# Refining a minibinder against a toprim domain-containing protein

The target is a toprim domain-containing protein from Enterobacterales, possibly just one domain of it: LALVDKSGAVTAAQTITSHGEKRLLRGSAKRGAYHAINAPETTQSILITEGLATALSAHLIRPEALTVAAIDAGNLLYVAQVLRDKYPSAQIIIAADNDHSEGRQNTGRIAAEKAALSVSGWVALPPTDHKADWNDYHQKHGIKCATEAFNK

The starting design is a minibinder of 89 residues: QNINLYVYSDGGKIIFMMKIKIKKPGDYKKILKEAKERIVDKAKENGINPKVARKAATKIFDQIIEHIEEYGEDEDYFEIEVLFQFPPQ

Computed backbone of the complex, before any changes:
């Protein structure tokens, strides 16, 4: 849940422990719970990310879409299913983390592909040969390049 | 201390993403105090009322401190991402 003060400011915070555990401050622990960073008047497309920073970059890449953070990889599937049920006809895109590593599985890609498959959605993976999320890609290359890469 | 602050614009809204690395749990209050001043200064540079920015930052950072004090006794390290969205001024 975002904090809203009387000026209309909206805040959210995510912590990551030394063991890699991610938590959204005051977030629900239920499967399928998510944090929406915007509220478009109509929803014809939806972006689902794992992390909060990734959700911000995805939103800036496609401002018209409903953009949500699932916070952890295991929840991507459940968030996708909740949103498909609510929006039967929306285009759903998982804006995935590229967890590229030599000799190990790309867990971000795998979790995203599983979620997308379950809801007839799509995966957008940062086109890198190294570990990166869409916030990393956006910061390194700028919004124009990130948008072009995302839409391929 | 590693405090990174990124500024974005979205249809007149000013959005900040702040990324904070806390490597020494006993120092996190000092680091978050510095982060609060950074966001207030950057908000002012971008036309946001510094009183509004300070109020929002104080609220979220106090909640982060409370969270760390309840959760983080056994952790050597936290990364913290804080999102601020301010309406058009």
């Amino acid at each position: 849940l975002a904090l809203v003060d009387k000026s209309g400011a909206v805040t959210a915070a995510q912590t990551i422990t030394s063991h890699g555990e991610k938590r959204l401050l005051r977030g629900s622990a239920k499967r399928g719970a998510y944090h929406a960073i915007n509220a478009p008047e109509t929803t014809q497309s939806i972006l689902i990310t794992e992390g909060l920073a990734t959700a911000l970059s995805a939103h800036l890449i496609r401002p018209e879409a409903l953009t949500v953070a699932a916070i952890d990889a295991g929840n991507l599937l459940y968030v996708a299913q909740v949103l498909r049920d609510k929006y039967p006809s929306a285009q759903i895109i998982i804006a995935a983390d590229n967890d590229h590593s030599e000799g190990r599985q790309n867990t971000g890609r795998i979790a995203a592909e599983k979620a997308a498959l379950s809801v007839s959605g799509w995966v957008a993976l940062p086109p890198t040969d190294h570990k990166a999320d869409w916030n990393d890609y956006h910061q390194k290359h700028g919004i124009k390049c990130a948008t072009e890469a995302f839409n391929k | 201390q590693n405090i990174n602050l990124y500024v974005y614009s979205d249809g007149g809204k000013i959005i900040f993403m702040m990324k904070i690395k806390i490597k020494k749990p006993g120092d996190y209050k000092k680091i978050l105090k510095e982060a609060k001043e950074r966001i207030v200064d950057k908000a002012k540079e971008n036309g946001i009322n510094p009183k509004v920015a300070r109020k929002a930052a104080t609220k979220i950072f106090d909640q982060i401190i409370e969270h760390i004090e309840e959760y983080g006794e056994d952790e050597d390290y936290f990364e913290i991402e804080v999102l601020f969205q301010f309406p058009p001024q």

The site includes a target strand running from Val10 to Thr17, the loop after it, and a helical surface bearing Leu52, Ala53, Leu56 and Leu60, with Asn135, His138 and Gln139 nearby. The binder's third strand pairs with the target strand, its second helix lies alongside, and its first two strands face the helical surface.

All structures and outcomes here are computed rather than measured, so real binding may differ. Each candidate changes the incumbent, the best design so far, and is compared with it. Residues belong to the binder unless identified as the target's.

## 1. What does leucine do in place of Glu79?

Glu79, in the third strand, pairs its backbone with target Ile16 and rests against that residue. The modelled interface improves, and this candidate becomes the incumbent. Leu79 keeps the backbone hydrogen bonding but has no steady packing on Ile16, so the contacts do not explain the gain. Leucine may simply suit a strand beside a hydrophobic neighbour better than a charged residue does.

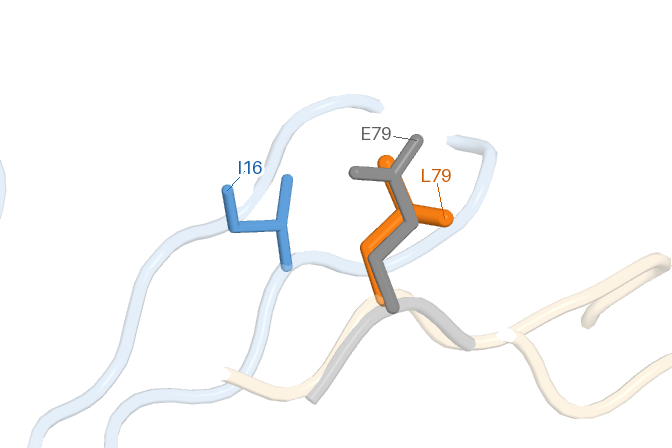
Leucine in place of Glu79 beside target Ile16, with the old side chain gray, the new one orange and target residues blue. Only one of the repeated predictions is pictured each time, with dashes for its possible hydrogen bonds; the description keeps to bonds found in a majority of the models.

## 2. What about glutamate in place of Lys59 and glutamine in place of Glu81?

Lys59, in the second helix, only grazes target Asp5. Glu81 pairs with target Gln14 and hydrogen-bonds to the backbone of target Ala53. This candidate scores above the incumbent, and both changes are carried forward. Glu59 makes no lasting target contact, while Gln81 preserves the earlier bonds. A neutral amide may be easier to bury than a carboxylate, but neither change can be credited alone.

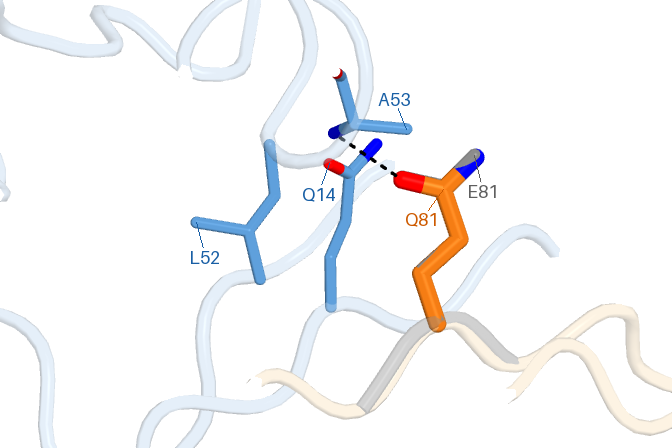
Glutamine in place of Glu81, with target Gln14, Leu52 and Ala53.

## 3. How does the design take threonine in place of Ile60 and asparagine in place of Leu83?

Ile60 reaches from the second helix to target Ala13. Leu83 pairs with target Ala12 and leans on target Leu52 and Leu56. The predicted effect is strongly negative, and no reliable binding arrangement emerges. Both changes bring polar groups to nonpolar contacts, which probably costs hydrophobic packing.

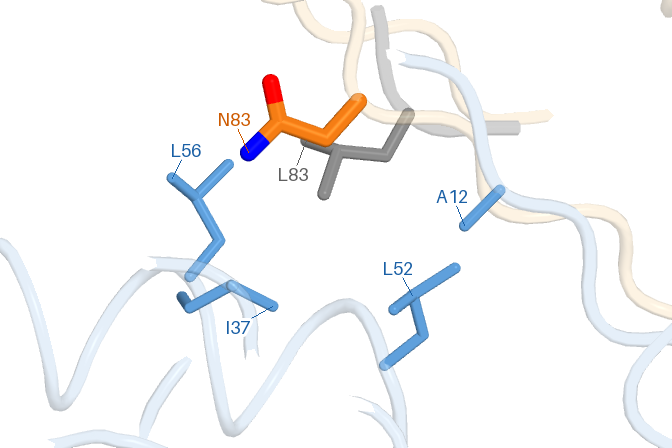
Asparagine in place of Leu83, overlaid on the incumbent's pose, with target Ala12, Ile37, Leu52 and Leu56.

## 4. What follows from histidine in place of Tyr6 and isoleucine in place of Pro87?

Tyr6, in the first strand, touches target Gln139, and Pro87, in the tail, touches target Ser7 and Gly8. The candidate scores far below the incumbent. His6 still meets Gln139, while Ile87 moves to target Val4. Val82 gains contact with target Ala13, but Gln63 loses its hydrogen bond to target Arg26 and Leu83 leaves target Leu56. These scattered differences suggest that the binder sits less snugly.

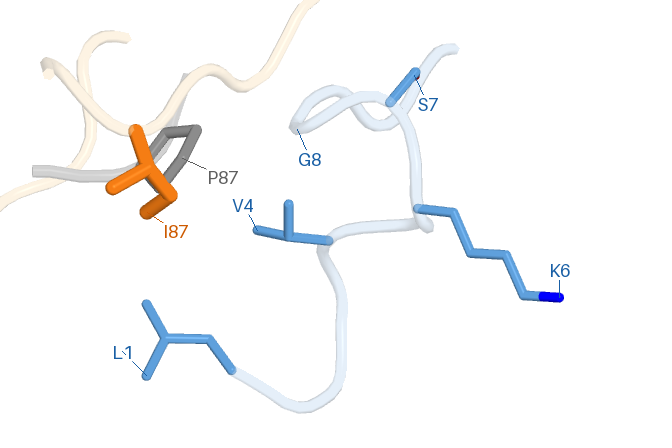
Isoleucine in place of Pro87, with target Val4, Ser7 and Gly8.

## 5. What happens with arginine in place of His67 and methionine in place of Gln81?

His67, in the second helix, hydrogen-bonds to target Thr15 and nestles against target Arg23 and Leu25. Gln81 bonds to the backbones of target Gln14 and Ala53. Together the changes are predicted to be very harmful, leaving the binder's position uncertain. Arginine may be repelled by Arg23, and methionine cannot replace the amide's hydrogen bond. Either could be responsible.

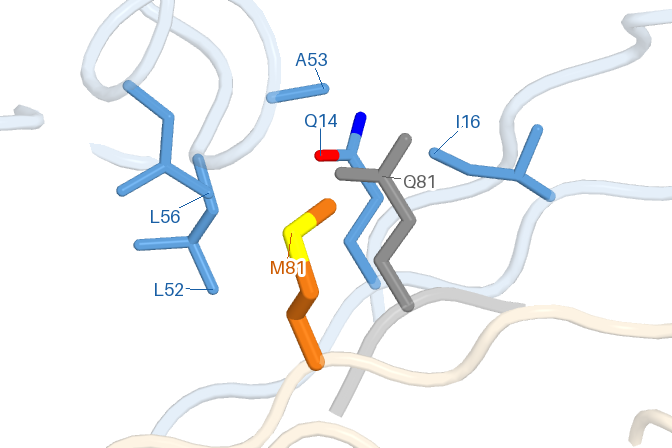
Methionine in place of Gln81, with target Gln14, Leu52, Ala53 and Leu56.

## 6. What does asparagine alone do in place of Ile60?

Ile60 supplies the helix's nonpolar contact with target Ala13. The change is predicted to diminish binding sharply, and the complex can no longer be modelled with confidence. This position appears to need a hydrophobic side chain, a reading that also fits the threonine in candidate 3.

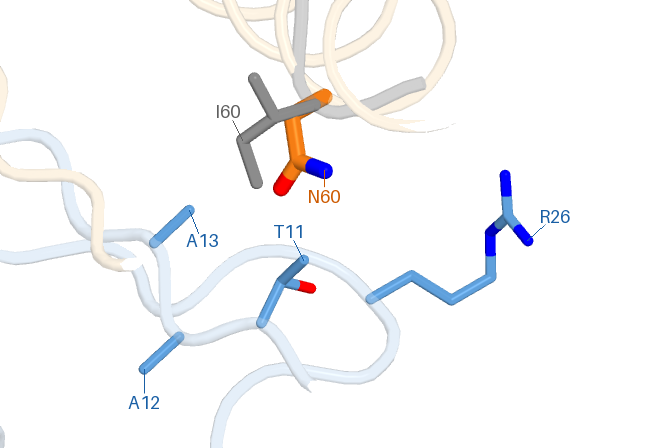
Asparagine in place of Ile60, with target Thr11, Ala12, Ala13 and Arg26.

## 7. What about glycine in place of Tyr6 and glutamine in place of Leu79?

Tyr6 lies against target Gln139, and Leu79 pairs with target Ile16. The modelled interface deteriorates. Gly6 hardly reaches Gln139, whereas Gln79 keeps the pairing and adds packing on Ile16. Ile60 takes over from Ile64 at target Leu25, and hydrogen bonds from His67 to target Thr15 and from Glu75 to the backbone of target Ser18 disappear. Glycine may loosen the first strand, or glutamine may undo leucine's advantage.

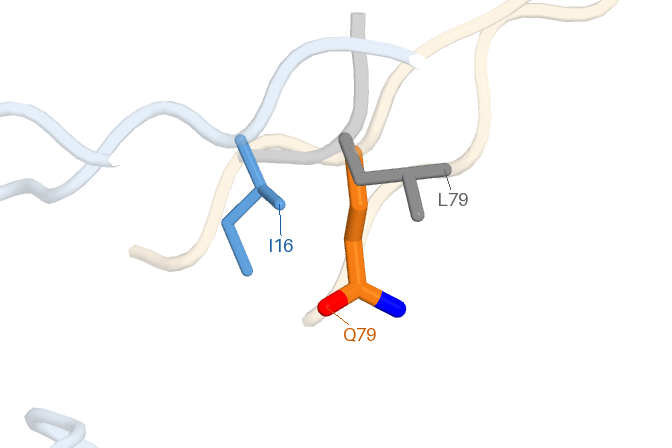
Glutamine in place of Leu79, beside target Ile16.

## 8. How does the design take phenylalanine in place of Lys19?

Lys19, in the second strand, hydrogen-bonds to target Asn135. The predicted effect is severely negative, with no convincing placement of the binder. A rigid ring cannot supply that bond and may crowd a space that suits a flexible, polar side chain.

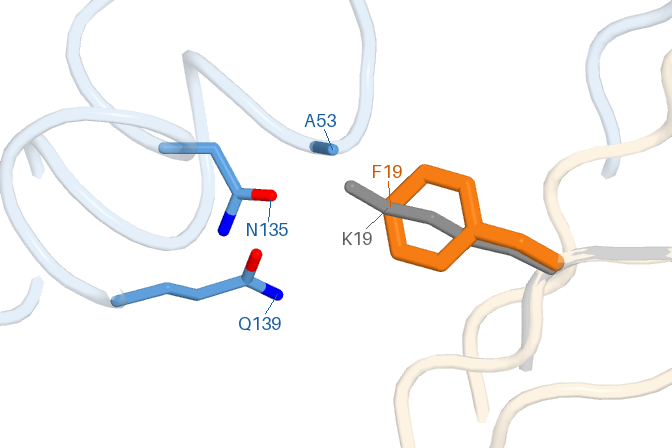
Phenylalanine in place of Lys19, overlaid on the incumbent's pose, with target Ala53, Asn135 and Gln139.

## 9. What does phenylalanine do in place of Tyr8?

Tyr8, in the first strand, sits against target Leu56, Leu60 and His138. The candidate scores far below the incumbent. Phe8 touches the same residues, Tyr6 gains a hydrogen bond to target Gln139, and Asp10 slips off target Leu60. These small shifts hardly explain the drop. The hydroxyl may matter: Tyr8 bonds to target Asn135 in the starting design, although that bond is not seen in the incumbent.

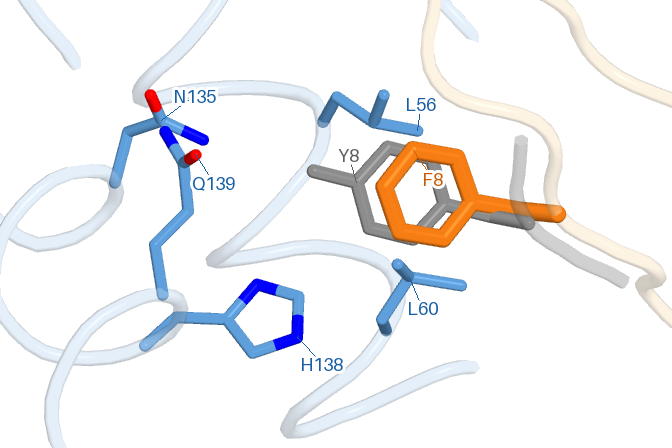
Phenylalanine in place of Tyr8, with target Leu56, Leu60, Asn135 and His138.

## 10. What happens with proline in place of Leu83?

Leu83 joins the backbone pairing at target Ala12 and covers target Leu52 and Leu56. Proline is predicted to be very harmful, and no dependable complex results. It lacks a backbone NH and reaches less far than leucine, so it probably disrupts both pairing and packing.

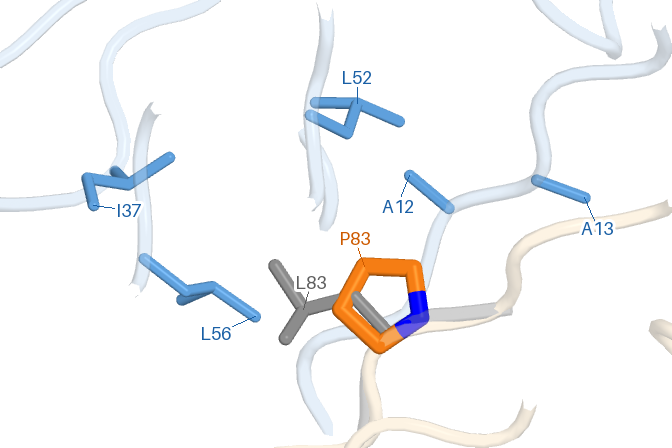
Proline in place of Leu83, with target Ala12, Ala13, Leu52 and Leu56.

## 11. What follows from glutamine in place of Tyr8 and tyrosine in place of Phe86?

Tyr8 contacts target Leu56, Leu60 and His138, while Phe86, in the third strand, contacts target Ala9. The modelled interface deteriorates greatly. Tyr86 stays on Ala9, but Gln8 only brushes target Leu56 and His59. Tyr6, Asp10 and Gln63 lose contacts, while Ile60 gains target Arg26 and Gln85 packs against target Ile37. Losing the ring at position 8 is the likelier cause, though Tyr86 may contribute.

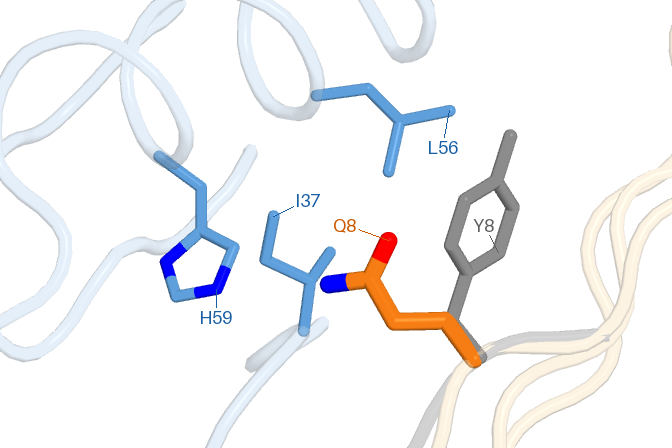
Glutamine in place of Tyr8, with the old binder overlaid on the new pose, near target Ile37, Leu56 and His59.

## 12. What about valine in place of Ile15 and glutamine in place of Met17?

Both second-strand residues touch target Leu56, and Met17 also reaches target Leu52 and Ala53. The pair is predicted to diminish binding greatly, and the binder finds no clear seat. One side chain shrinks and the other turns polar, which probably leaves this hydrophobic patch poorly covered.

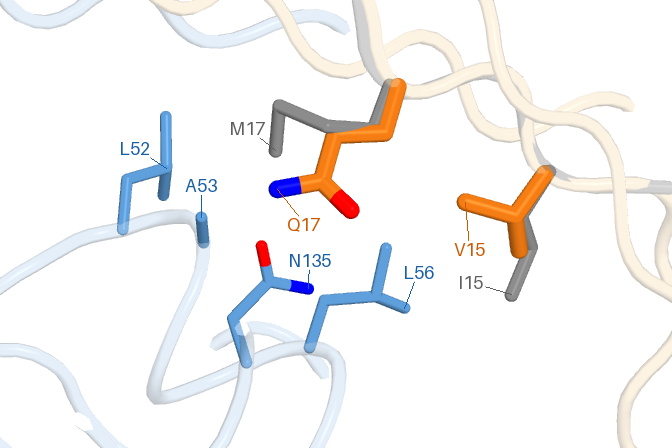
Valine in place of Ile15 and glutamine in place of Met17, overlaid on the incumbent's pose, with target Leu52, Ala53 and Leu56.

## 13. How does the design take leucine in place of Asp76 and valine in place of Ile80?

Asp76, in the loop before the third strand, bonds through its backbone to target Ser18. Ile80 rests on target Thr15. This candidate scores far below the incumbent, with its docking left in doubt. Leucine may reshape the loop or valine may leave a gap, and the two effects cannot be separated.

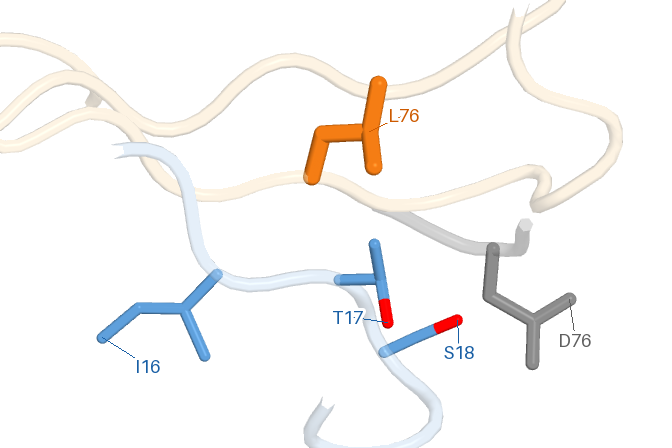
Leucine in place of Asp76, overlaid on the incumbent's pose, with target Ile16, Thr17 and Ser18.

## 14. What happens with leucine in place of Gln63 and valine in place of Leu83?

Gln63, in the second helix, touches and hydrogen-bonds to target Arg26. Leu83 pairs with target Ala12 and contacts target Leu52 and Leu56. The predicted effect is heavily negative, and no trustworthy arrangement appears. Leucine cannot make glutamine's side-chain bond, and valine, though hydrophobic, may be too short to reach the target's leucines.

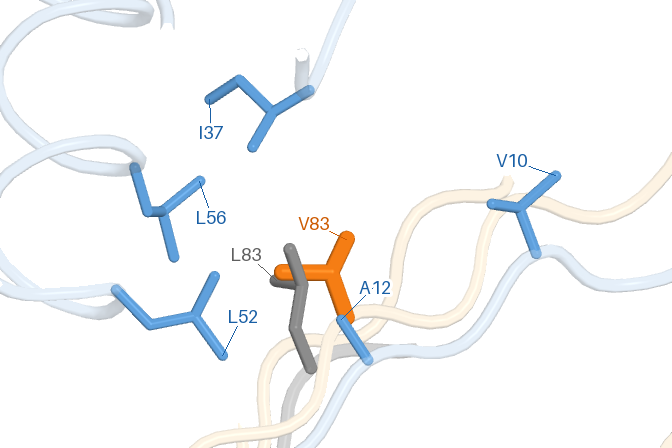
Valine in place of Leu83, overlaid on the incumbent's pose, with target Ala12, Ile37, Leu52 and Leu56.

## 15. What does serine do in place of Glu75?

Glu75, a loop residue, touches target Thr17 and His19 and hydrogen-bonds to the backbones and side chains of target Ser18 and His19. The change is predicted to be harmful. Ser75 keeps Thr17 and Ser18 but loses His19, probably because it is shorter and uncharged. A new backbone bond from Asp74 to His19 and a contact between Val52 and target Ser7 apparently fail to compensate.

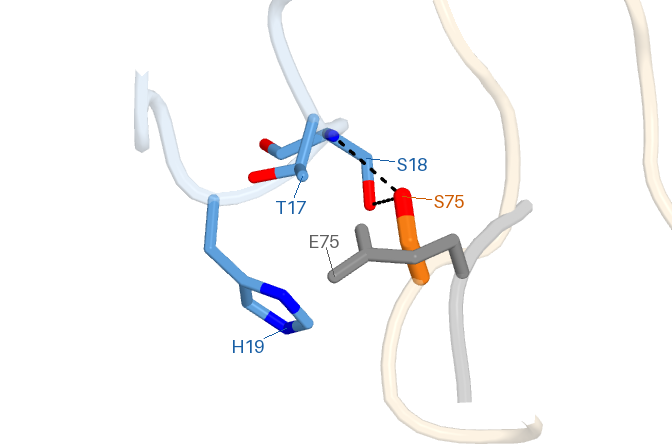
Serine in place of Glu75, with target Thr17, Ser18 and His19.

## 16. What about phenylalanine in place of Tyr71?

Tyr71, in the second helix, lies against target Arg23. The change is predicted to be harmless, scoring about level with the incumbent, which stays. Phe71 keeps the contact, suggesting that the ring does the work and this hydroxyl is dispensable.

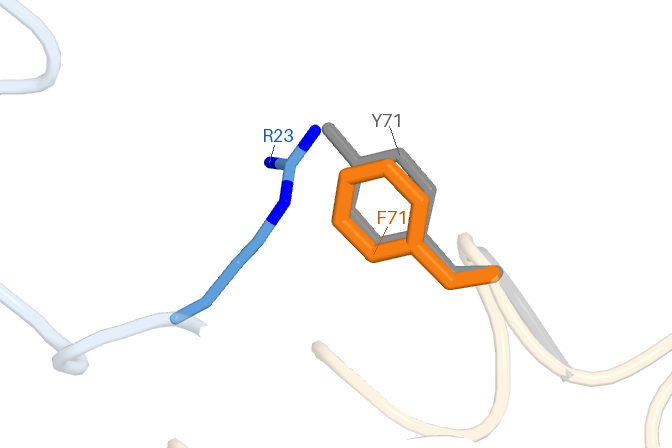
Phenylalanine in place of Tyr71, beside target Arg23.

## 17. What follows from glutamine in place of Lys13 and glutamate in place of Tyr77?

Lys13, in the second strand, has no regular target contact. Tyr77 pairs its backbone with target Ser18 and packs against it. The modelled interface deteriorates sharply. Gln13 also stays clear of the target, and Glu77 retains only the pairing. Asp76 now bonds to Ser18 through its side chain instead of its backbone, and Glu75 loses target Thr17 and the backbone of target His19. The ring may help organize this loop, although an effect of Gln13 cannot be excluded.

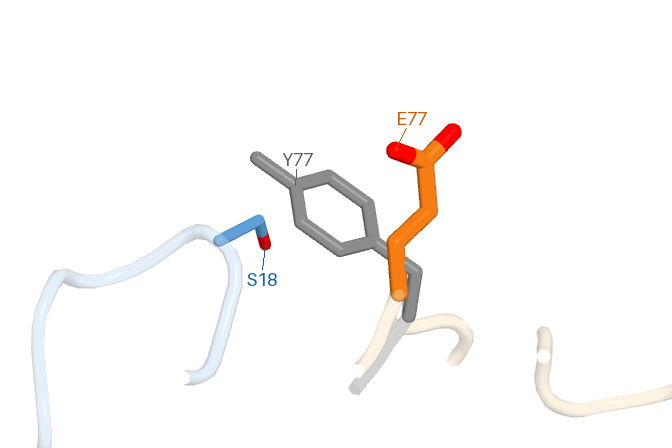
Glutamate in place of Tyr77, beside target Ser18.

## 18. How does the design take aspartate in place of Tyr8?

Tyr8 spans target Leu56, Leu60 and His138. Aspartate is predicted to be very harmful, and the binder cannot be placed with confidence. A short, charged side chain probably suits the leucines poorly. Alongside phenylalanine and glutamine, this suggests that both the ring and the hydroxyl matter here.

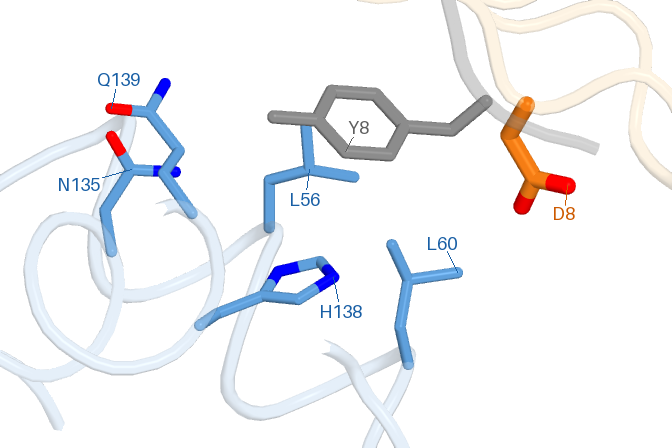
Aspartate in place of Tyr8, overlaid on the incumbent's pose, with target Leu56, Leu60, Asn135 and His138.

## What does this target want from a binder?

The best design is candidate 2, which carries Glu59, Leu79 and Gln81: QNINLYVYSDGGKIIFMMKIKIKKPGDYKKILKEAKERIVDKAKENGINPKVARKAATEIFDQIIEHIEEYGEDEDYFLIQVLFQFPPQ

It scores far above the starting design, and its interface is predicted with confidence.

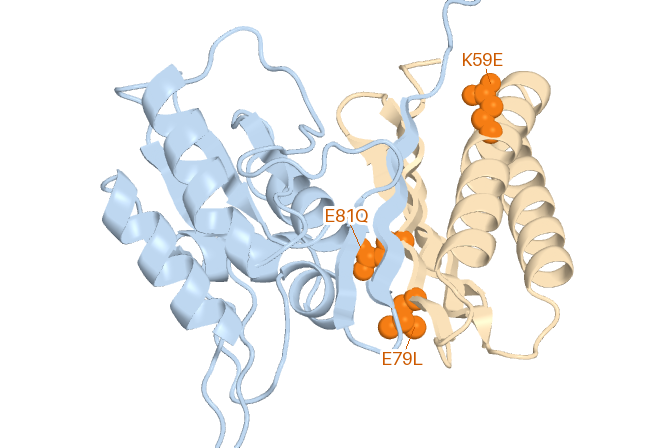
The final complex, with the target pale blue, the binder pale orange and side chains that differ from the start as orange spheres.

The predictions favor an unbroken strand pairing, with binder positions 77, 79, 81, 83 and 85 running along target Ser18, Ile16, Gln14, Ala12 and Val10. They prefer leucine to glutamate at 79, and the glutamine at 81, introduced together with Glu59, keeps a bond to target Ala53.

Around the pairing, they favor sizeable hydrophobic side chains: Ile60 on target Ala13, and Leu83, Ile15 and Met17 on the patch around target Leu56. Position 8 does best with tyrosine, whereas either tyrosine or phenylalanine serves at 71. Among the polar contacts, they favor Lys19 for target Asn135 and the reach of Glu75 for target Ser18 and His19. The case for Tyr6, Ile15, Met17, Gln63, His67, Asp76, Tyr77, Ile80 and Pro87 is less certain, because each is changed only alongside another residue.

The predictions argue against proline in the paired strand, polar or shortened side chains at the hydrophobic contacts, and nonpolar replacements for side chains that hydrogen-bond to the target.